# Tuning a nanobody against a PEGA domain-containing protein

The target is a PEGA domain-containing protein from Candidatus Scalindua sp.

Target sequence: MNKKNYFYVILLIGSIFLNGCRTMQLYTGDRLPREEVAIIKTNMESWFRNTWISEIDGKPVGIMNTKVEVLPGAHTLRIKVKDSEFAQPVYVGVDTISFEAEAGHIYRVDGKVKRVEAVTWVIDEETNAPVTRGRKMQLEDSK

Starting nanobody, numbered sequentially rather than by an antibody scheme: EVQLVESGGGLVQAGGSLRLSCVASGIPIYDSYIAWYRQPPGNERDWVATIRGGLTSFADSVKGRFTVSRDNAKNTLYLQMNSLEPEDTATYYCWDVEDAIWGQGTLVTVSS

Folding the sequences together gives this model.
């Protein structure tokens, strides 16, 4: 491989890595300024997670999508829950939560798991306030 | 079983002060995640304040006027409301975020 071809291969590899690290954009068109969008933290990467987002507005969230940019307004989250205990059986659940996202704000999912029951909620990191009123759910044995 | 009971509501003149109580049973208040909400007449419940651990936060409309404190011996959370305005008229609720439990509410009326 000559110098010129090697240079293009390096640029291609570098571009792929940079794109793979970017915050996922859930809206179409050019990326908007940070202050015009909201960010949803998915908690997908956490090793000890018991609560994470698996879908936003019906679109799957991948393991590399730790932050997702969305337009301001209503969004629907599919939230997965499991007990974080190492003992068997493992209990799991799914919750669907909607909230209003404000431009420039960052949101994350959180939850409390007590073996066979759970509550999940969305936090606005600007205010540290729950922006959703979660409901108690029953968890099922994952078998 | 977790229960929250609010009290301390009433009629107060604008500029006055009022302290609301949220008495918890079934959970220790010191290890709780509690939010105060209010529901103005004919409106939805609005967030007012949150306490989790040593961290407190407040809605912009009440910052500097409202404070939150705990009395662990009485298992009680307080909302101290100062410099009250007619727009603060609402039924006030405490909400246990982790157990998804509302109290019954206490009515605050601020007259002009």
């Amino acid at each position: 491989m000559n110098k010129k071809n090697y240079f293009y291969v390096i640029l291609l590899i570098g571009s792929i890595f940079l794109n793979g690290c970017r915050t996922m954009q859930l809206y179409t068109g050019d990326r908007l300024p940070r202050e015009e969008v909201a960010i949803i933290k998915t908690n997908m990467e956490s090793w000890f997670r018991n609560t994470w987002i698996s879908e936003i507005d019906g679109k799957p969230v991948g393991i590399m999508n730790t932050k997702v940019e969305v337009l301001p307004g209503a969004h629907t989250l599919r939230i997965k829950v499991k007990d974080s205990e190492f003992a068997q059986p493992v209990y799991v659940g799914v919750d669907t939560i909607s909230f209003e996202a404000e431009a420039g704000h960052i949101y994350r999912v959180d939850g409390k798991v007590k073996r066979v029951e759970a509550v999940t909620w969305v936090i606005d990191e600007e205010t540290n306030a729950p922006v959703t009123r979660g409901r108690k759910m029953q968890l099922e044995d994952s078998k | 079983e977790v229960q929250l009971v609010e009290s301390g509501g009433g009629l107060v003149q604008a500029g006055g002060s009022l302290r609301l109580s949220c008495v918890a049973s079934g959970i220790p208040i010191y290890d709780s995640y509690i939010a105060w909400y209010r529901q103005p007449p004919g409106n939805e419940r609005d967030w007012v304040a949150t306490i989790r651990g040593g961290l407190t936060s407040f809605a912009d409309s009440v910052k500097g006027r409202f404070t939150v404190s705990r009395d662990n011996a009485k298992n009680t959370l307080y909302l101290q409301m100062n410099s009250l305005e007619p727009e603060d008229t609402a039924t006030y609720y405490c909400w246990d975020v982790e157990d998804a439990i509302w109290g019954q509410g206490t009515l605050v009326t601020v007259s002009s």

All structures and binding effects described here are computed, not measured.

## CDR2 and CDR3

The first mutant is L55Q+E98D. The binder's L55, in CDR2, has no steady contact with the target, while E98, in CDR3, lies against target K112 and W121 and forms a salt bridge with the lysine. Introducing the pair sharply decreases predicted affinity, so the starting sequence remains the working design.

No reliable bound structure emerges. Aspartate keeps glutamate's charge on a shorter arm, and glutamine makes position 55 polar, but the loss cannot be assigned to either change alone.

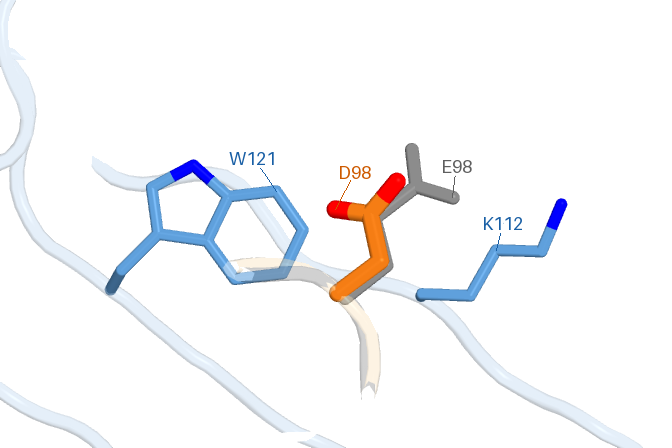
E98D laid onto the earlier design's pose near target K112 and W121, with the old side chain in gray, the new one in orange and target residues in blue. Only one of the repeated predictions is pictured each time, with dashes for its possible hydrogen bonds; the description keeps to bonds found in a majority of the models.

W95Y replaces a CDR3 tryptophan that rests against target R133. It is likely an improvement, and it joins the working design.

Y95 forms a hydrogen bond to the backbone of target G134, while binder A100 loses contact with target R135. Tyrosine probably suits this loop because it keeps an aromatic ring and adds a hydroxyl that can reach the target's main chain.

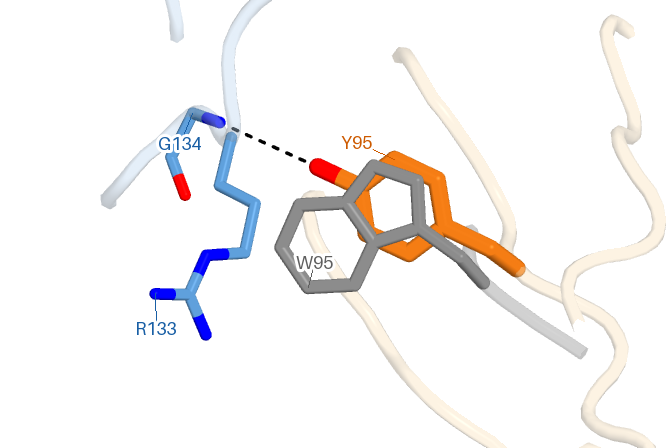
W95Y beside target R133 and G134.

A100L enlarges a CDR3 alanine that sits against target V119 and G134. The predicted direction for binding is steeply downward, and alanine stays.

Leucine keeps those neighbors and also reaches target K136, so the contacts alone do not explain the drop. One possibility is that a methyl group fits here, whereas a larger side chain keeps the surrounding loop from settling against the target.

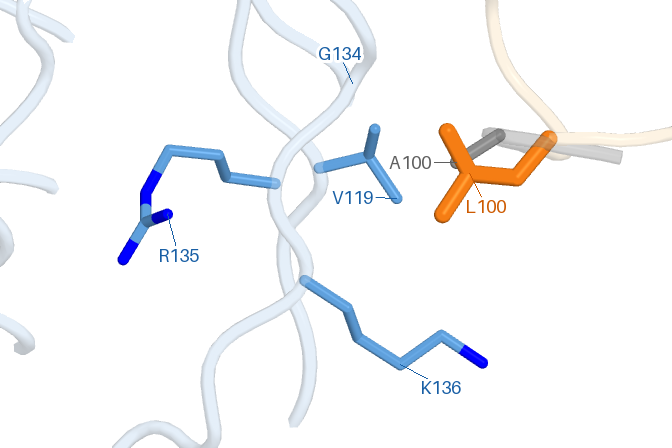
A100L among target V119, G134, R135 and K136.

Y95W+D99N changes the tyrosine bonded to the backbone of target G134 and an aspartate that forms a salt bridge with target K114. Relative to the working design, the pair is predicted to disfavor complex formation, and it is set aside.

W95 returns to target R133, and binder A100 regains target R135. The neutral N99 only grazes target K114, V119 and K136. Undoing the earlier gain at position 95 could account for the decline, so the value of the salt bridge remains unclear.

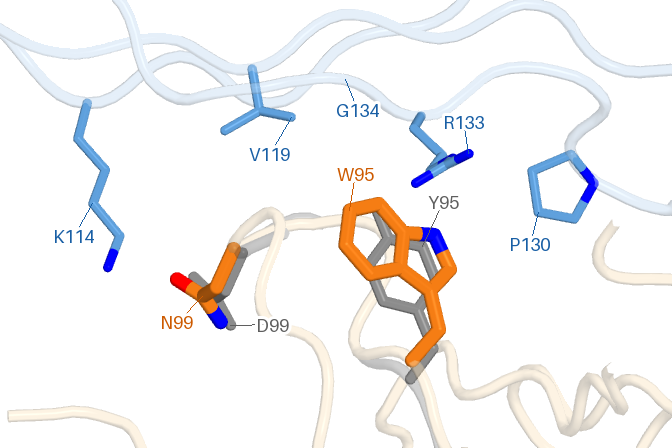
Y95W+D99N with target K114, V119, P130, R133 and G134.

R52K+S57G alters CDR2. The binder's R52 forms a salt bridge with target D110 but also lies near the like charge of target R108. Its S57 rests on target T127 and hydrogen-bonds to that residue's backbone. Introducing these changes increases predicted affinity, and both are carried forward.

K52 loses the salt bridge and stays near target R108, while G57 hardly reaches target T127. The gains appear elsewhere: binder Y33 meets target I123, binder A35 meets target P130, and binder T50 meets target N128. Trimming CDR2 may let this face sit more snugly, though neither change can take the credit alone.

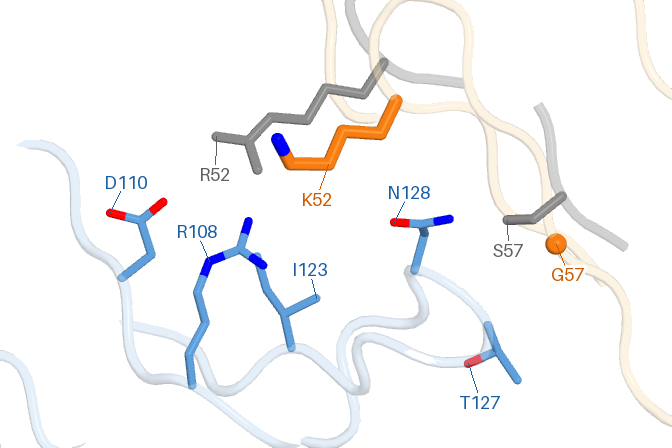
R52K+S57G with target R108, D110, I123, T127 and N128.

## Around target W121 and its neighboring loop

Y33S shrinks a CDR1 tyrosine that lies against target W121, I123 and P130 and hydrogen-bonds to the backbone of target N128. It is likely a major setback, and the working design keeps Y33.

The prediction cannot place this mutant on the target with confidence. Serine is small and polar, so it probably leaves uncovered the hydrophobic patch that the ring shields from water.

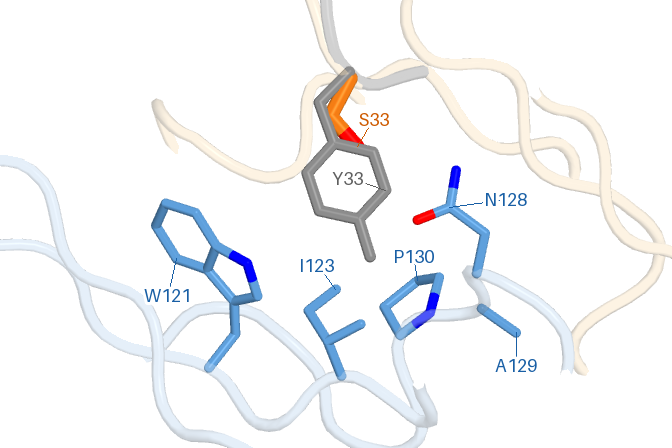
Y33S near target W121, I123, N128, A129 and P130.

D99V+A100M makes CDR3 more hydrophobic. In the working design, D99 now only brushes target V119 and K136, while A100 sits against target V119 and G134. For predicted binding, the direction is sharply downward, and neither change is kept.

There is no dependable complex to inspect. Methionine may crowd position 100, as leucine seems to, but replacing the charge at 99 with a branched, nonpolar group could also contribute.

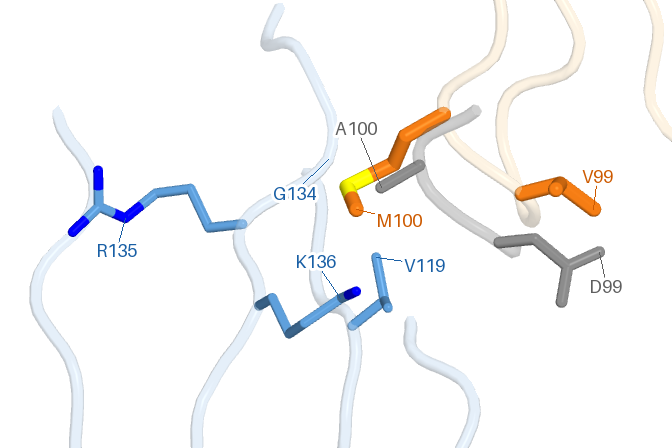
D99V+A100M with target V119, G134, R135 and K136.

G57Y+Y95G adds a ring where the binder's glycine skims target T127 and removes the tyrosine that bonds to the backbone of target G134. Compared with the working design, this mutant is expected to strongly disfavor complex formation, and it is dropped.

Its placement on the target is uncertain. Crowding at 57 and a cavity at 95 are both plausible causes, and this mutant cannot separate them.

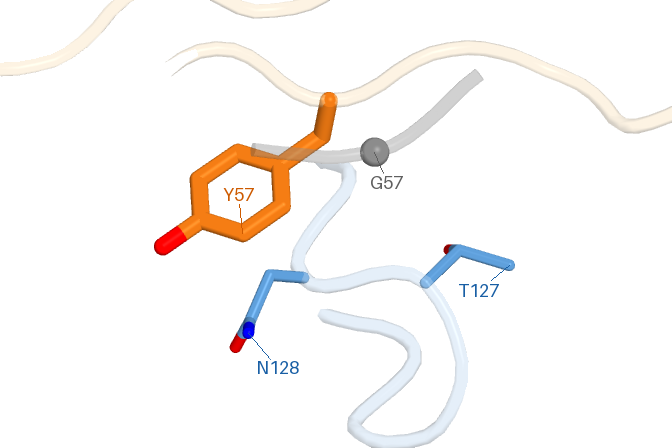
G57Y near target T127 and N128.

E98R reverses the charge of the CDR3 glutamate that touches target W121 and pairs with target K112. Introducing it leaves predicted affinity about unchanged, so E98 stays.

R98 still lies against target W121, and binder D99 takes over the salt bridge to target K112. The neighboring acid may be compensating, while arginine, like glutamate, offers a stretch of methylene groups to the tryptophan ring.

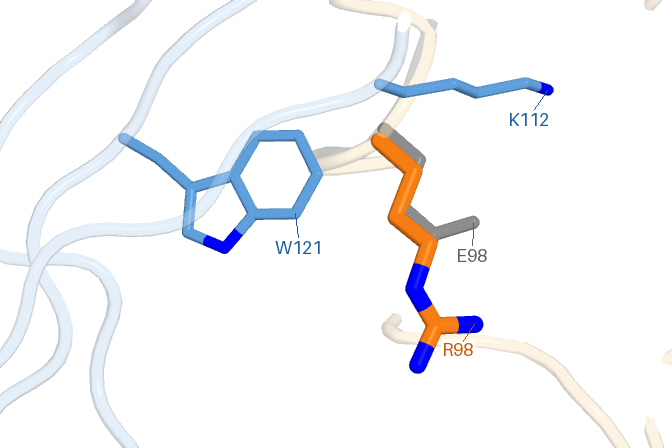
E98R beside target K112 and W121.

Y33L puts an aliphatic side chain in place of the tyrosine that covers target W121, I123 and P130 and bonds to the backbone of target N128. It is likely a step forward, and it enters the working design.

L33 holds on to target W121 and I123, and the contacts around it shift. Binder W47 now meets target P130, binder T50 hydrogen-bonds to the backbone of target N128, and the backbone of binder T56 bonds to that same asparagine. Binder A35 and L55 lose their close contact with target P130 and N128, respectively, and binder K52 is no longer near the like charge of target R108.

Taken with the serine result, this suggests that position 33 needs hydrophobic bulk more than a hydroxyl. Leucine may supply enough while leaving CDR2 room to engage the target's loop.

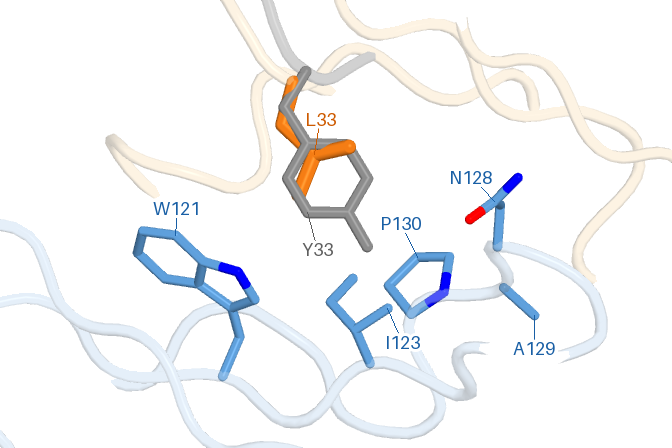
Y33L with target W121, I123, N128, A129 and P130.

## CDR2 and the target loop at T127 and N128

G57A adds a methyl group to the glycine that lightly touches target T127 and N128. The computed effect on binding points steeply downward, and glycine is retained.

A57 makes only glancing contact with target T127 and A129. Binder T50 gains contact with target P130 but loses its hydrogen bond to target N128. Binder W47 leaves target P130, and the backbone of binder R45 loses its bond to target R133. Such distant effects suggest that the whole binder shifts, perhaps because this arrangement needs glycine's small size or its unusual range of backbone angles.

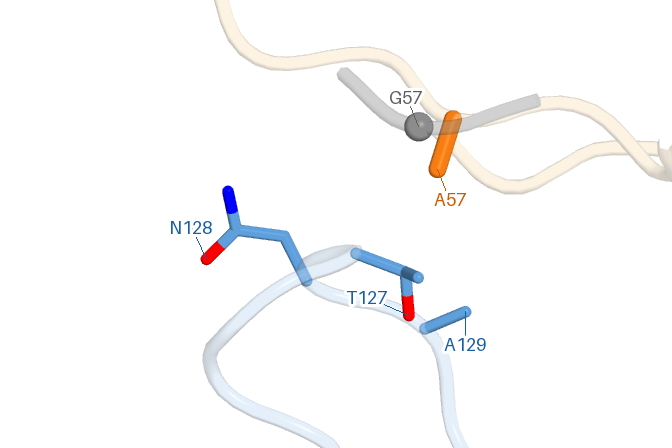
G57A beside target T127, N128 and A129.

G57N offers a polar amide at the same light contact with target T127 and N128. Relative to the working design, it is predicted to weigh heavily against complex formation, and it is not adopted.

No convincing bound arrangement appears. Asparagine can often stand in for glycine in turns, so the result hints that space matters here as well as backbone shape.

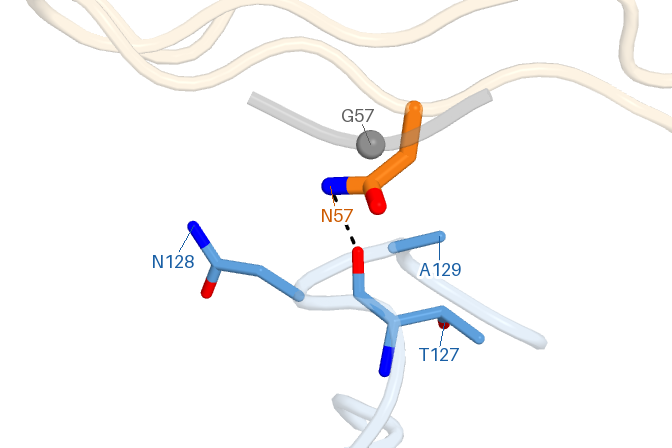
G57N near target T127, N128 and A129.

T50D+T56V changes the CDR2 threonines that hold target N128. T50 rests against that residue and bonds to its backbone, while T56 bonds to it through the binder's own backbone. Introducing the pair greatly lowers predicted affinity, and both threonines stay.

The modelled complex is too uncertain to show new contacts. Aspartate may bring a charge into a poorly hydrated spot. Valine could in principle keep a backbone bond, but it might alter the loop's shape, so either change could be responsible.

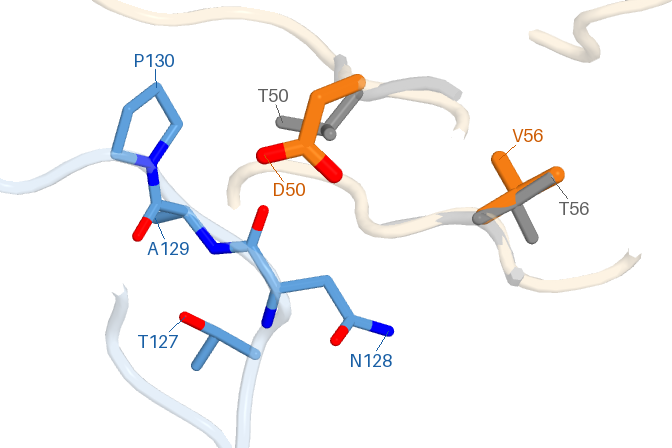
T50D+T56V laid onto the earlier design's pose, with target T127, N128, A129 and P130.

F58L replaces a CDR2 phenylalanine that only skims target T127. It is likely a wash, and F58 remains.

Leucine touches the same target residue just as faintly. The aromatic ring probably contributes little to the interface, even though it sits directly beside a very sensitive position.

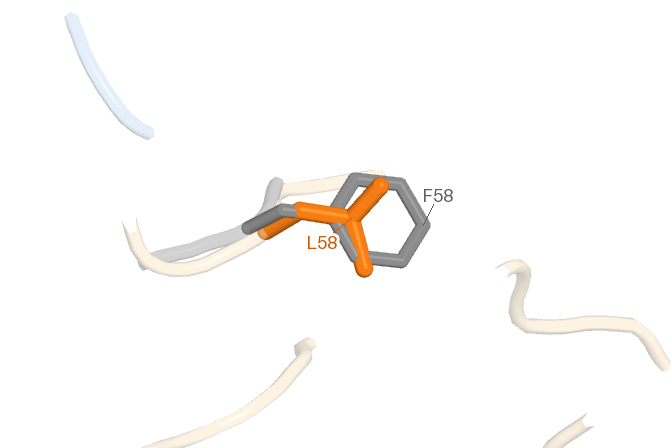
A close-up of F58L in the binder.

G57I places a branched, hydrophobic side chain where glycine grazes target T127 and N128. Predicted binding heads sharply downward, and the working design is unchanged.

The mutant finds no well-defined seat on the target. Isoleucine adds bulk right next to the backbone and restricts its angles, both of which probably conflict with this site.

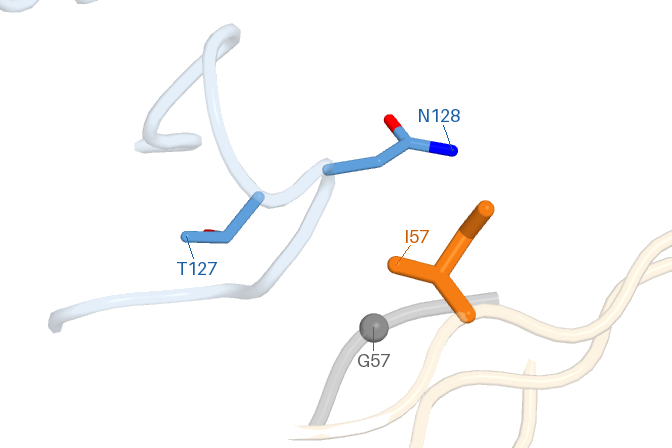
G57I beside target T127 and N128.

G57H+Y95N changes that same glycine near target T127 and N128, along with the tyrosine that now both leans on target R133 and bonds to the backbone of target G134. Against the working design, the pair is expected to make complex formation much less favorable, and it is left behind.

No trustworthy contacts can be read from the prediction. Histidine may be enough to cause the loss, given the other results at 57. Asparagine at 95 lacks tyrosine's ring and reach, but its own cost is unknown.

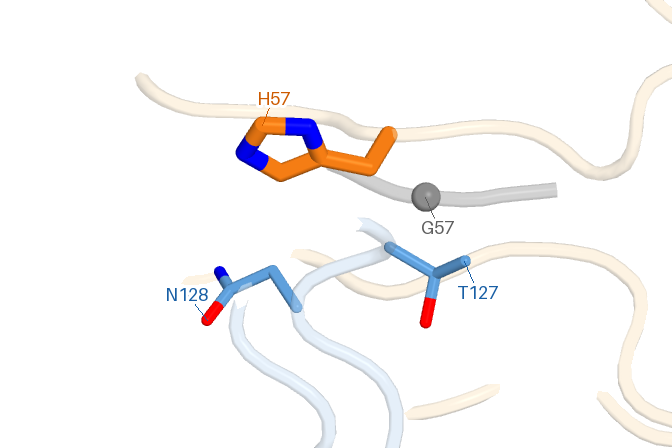
G57H near target T127 and N128.

G57P swaps the flexible glycine bordering target T127 and N128 for the most constrained residue. Introducing it causes a large fall in predicted affinity, so G57 stays.

The bound structure is again uncertain. Proline adds a ring, locks a backbone angle and removes the backbone NH, any of which could disturb this stretch of CDR2.

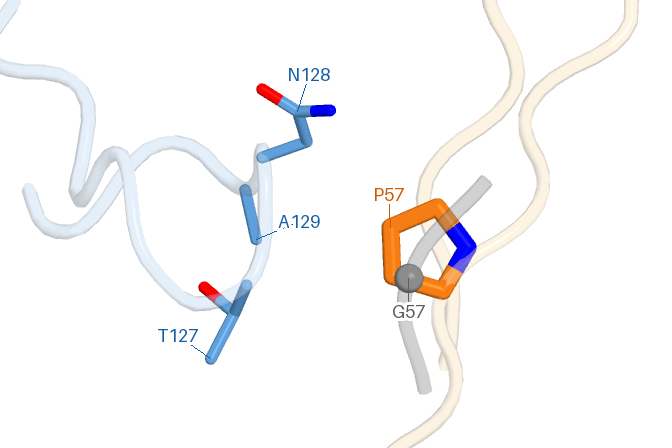
G57P with target T127, N128 and A129.

L55N makes a polar residue of a CDR2 leucine that just brushes target N128. It likely makes no real difference, and the working design keeps L55.

N55 has the same faint contact, while binder T50 no longer rests as closely on target N128. Position 55 seems peripheral enough here to accept either side chain.

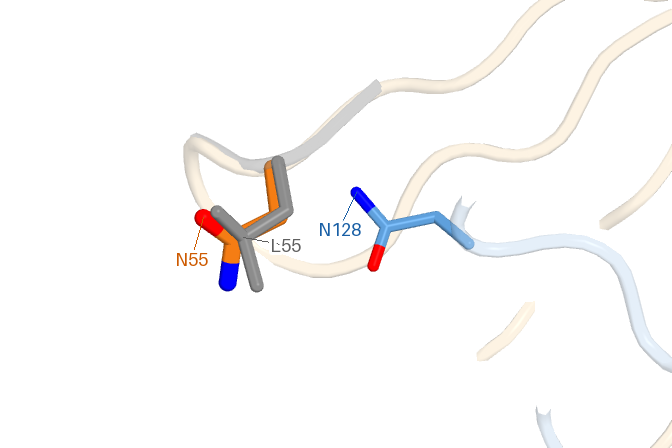
L55N beside target N128.

## The whole interface

The best design carries Y33L+R52K+S57G+W95Y. It is predicted to bind far better than the starting nanobody, and its interface is modelled with confidence.

Final sequence: EVQLVESGGGLVQAGGSLRLSCVASGIPIYDSLIAWYRQPPGNERDWVATIKGGLTGFADSVKGRFTVSRDNAKNTLYLQMNSLEPEDTATYYCYDVEDAIWGQGTLVTVSS

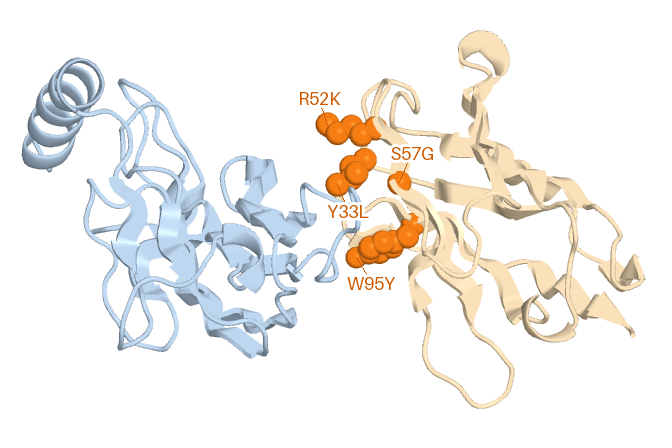
The whole final complex, with the target in pale blue, the binder in pale orange and the side chains that differ from the start as orange spheres.

The predictions favor a binder that covers the hydrophobic patch around target W121. Leucine at binder position 33 does this better than tyrosine, which in turn does far better than serine. Binder V97 and E98 also lie against that tryptophan, V97 and W47 cover target P130, and D99 supplies the salt bridge to target K112 in the final model.

They also favor hydrogen bonds along the target's loop. Binder T50 and the backbone of T56 hold target N128. Tyrosine is preferred to tryptophan at binder position 95, where it reaches the backbone of target G134 and joins binder W102 and the backbone of binder R45 around target R133.

Finally, the predictions favor glycine at binder position 57 and alanine at 100. Added bulk at either site is best avoided, as are a small polar residue at 33 and the pairs T50D+T56V and L55Q+E98D. L55N, F58L and E98R are each tolerated, but bring no predicted gain.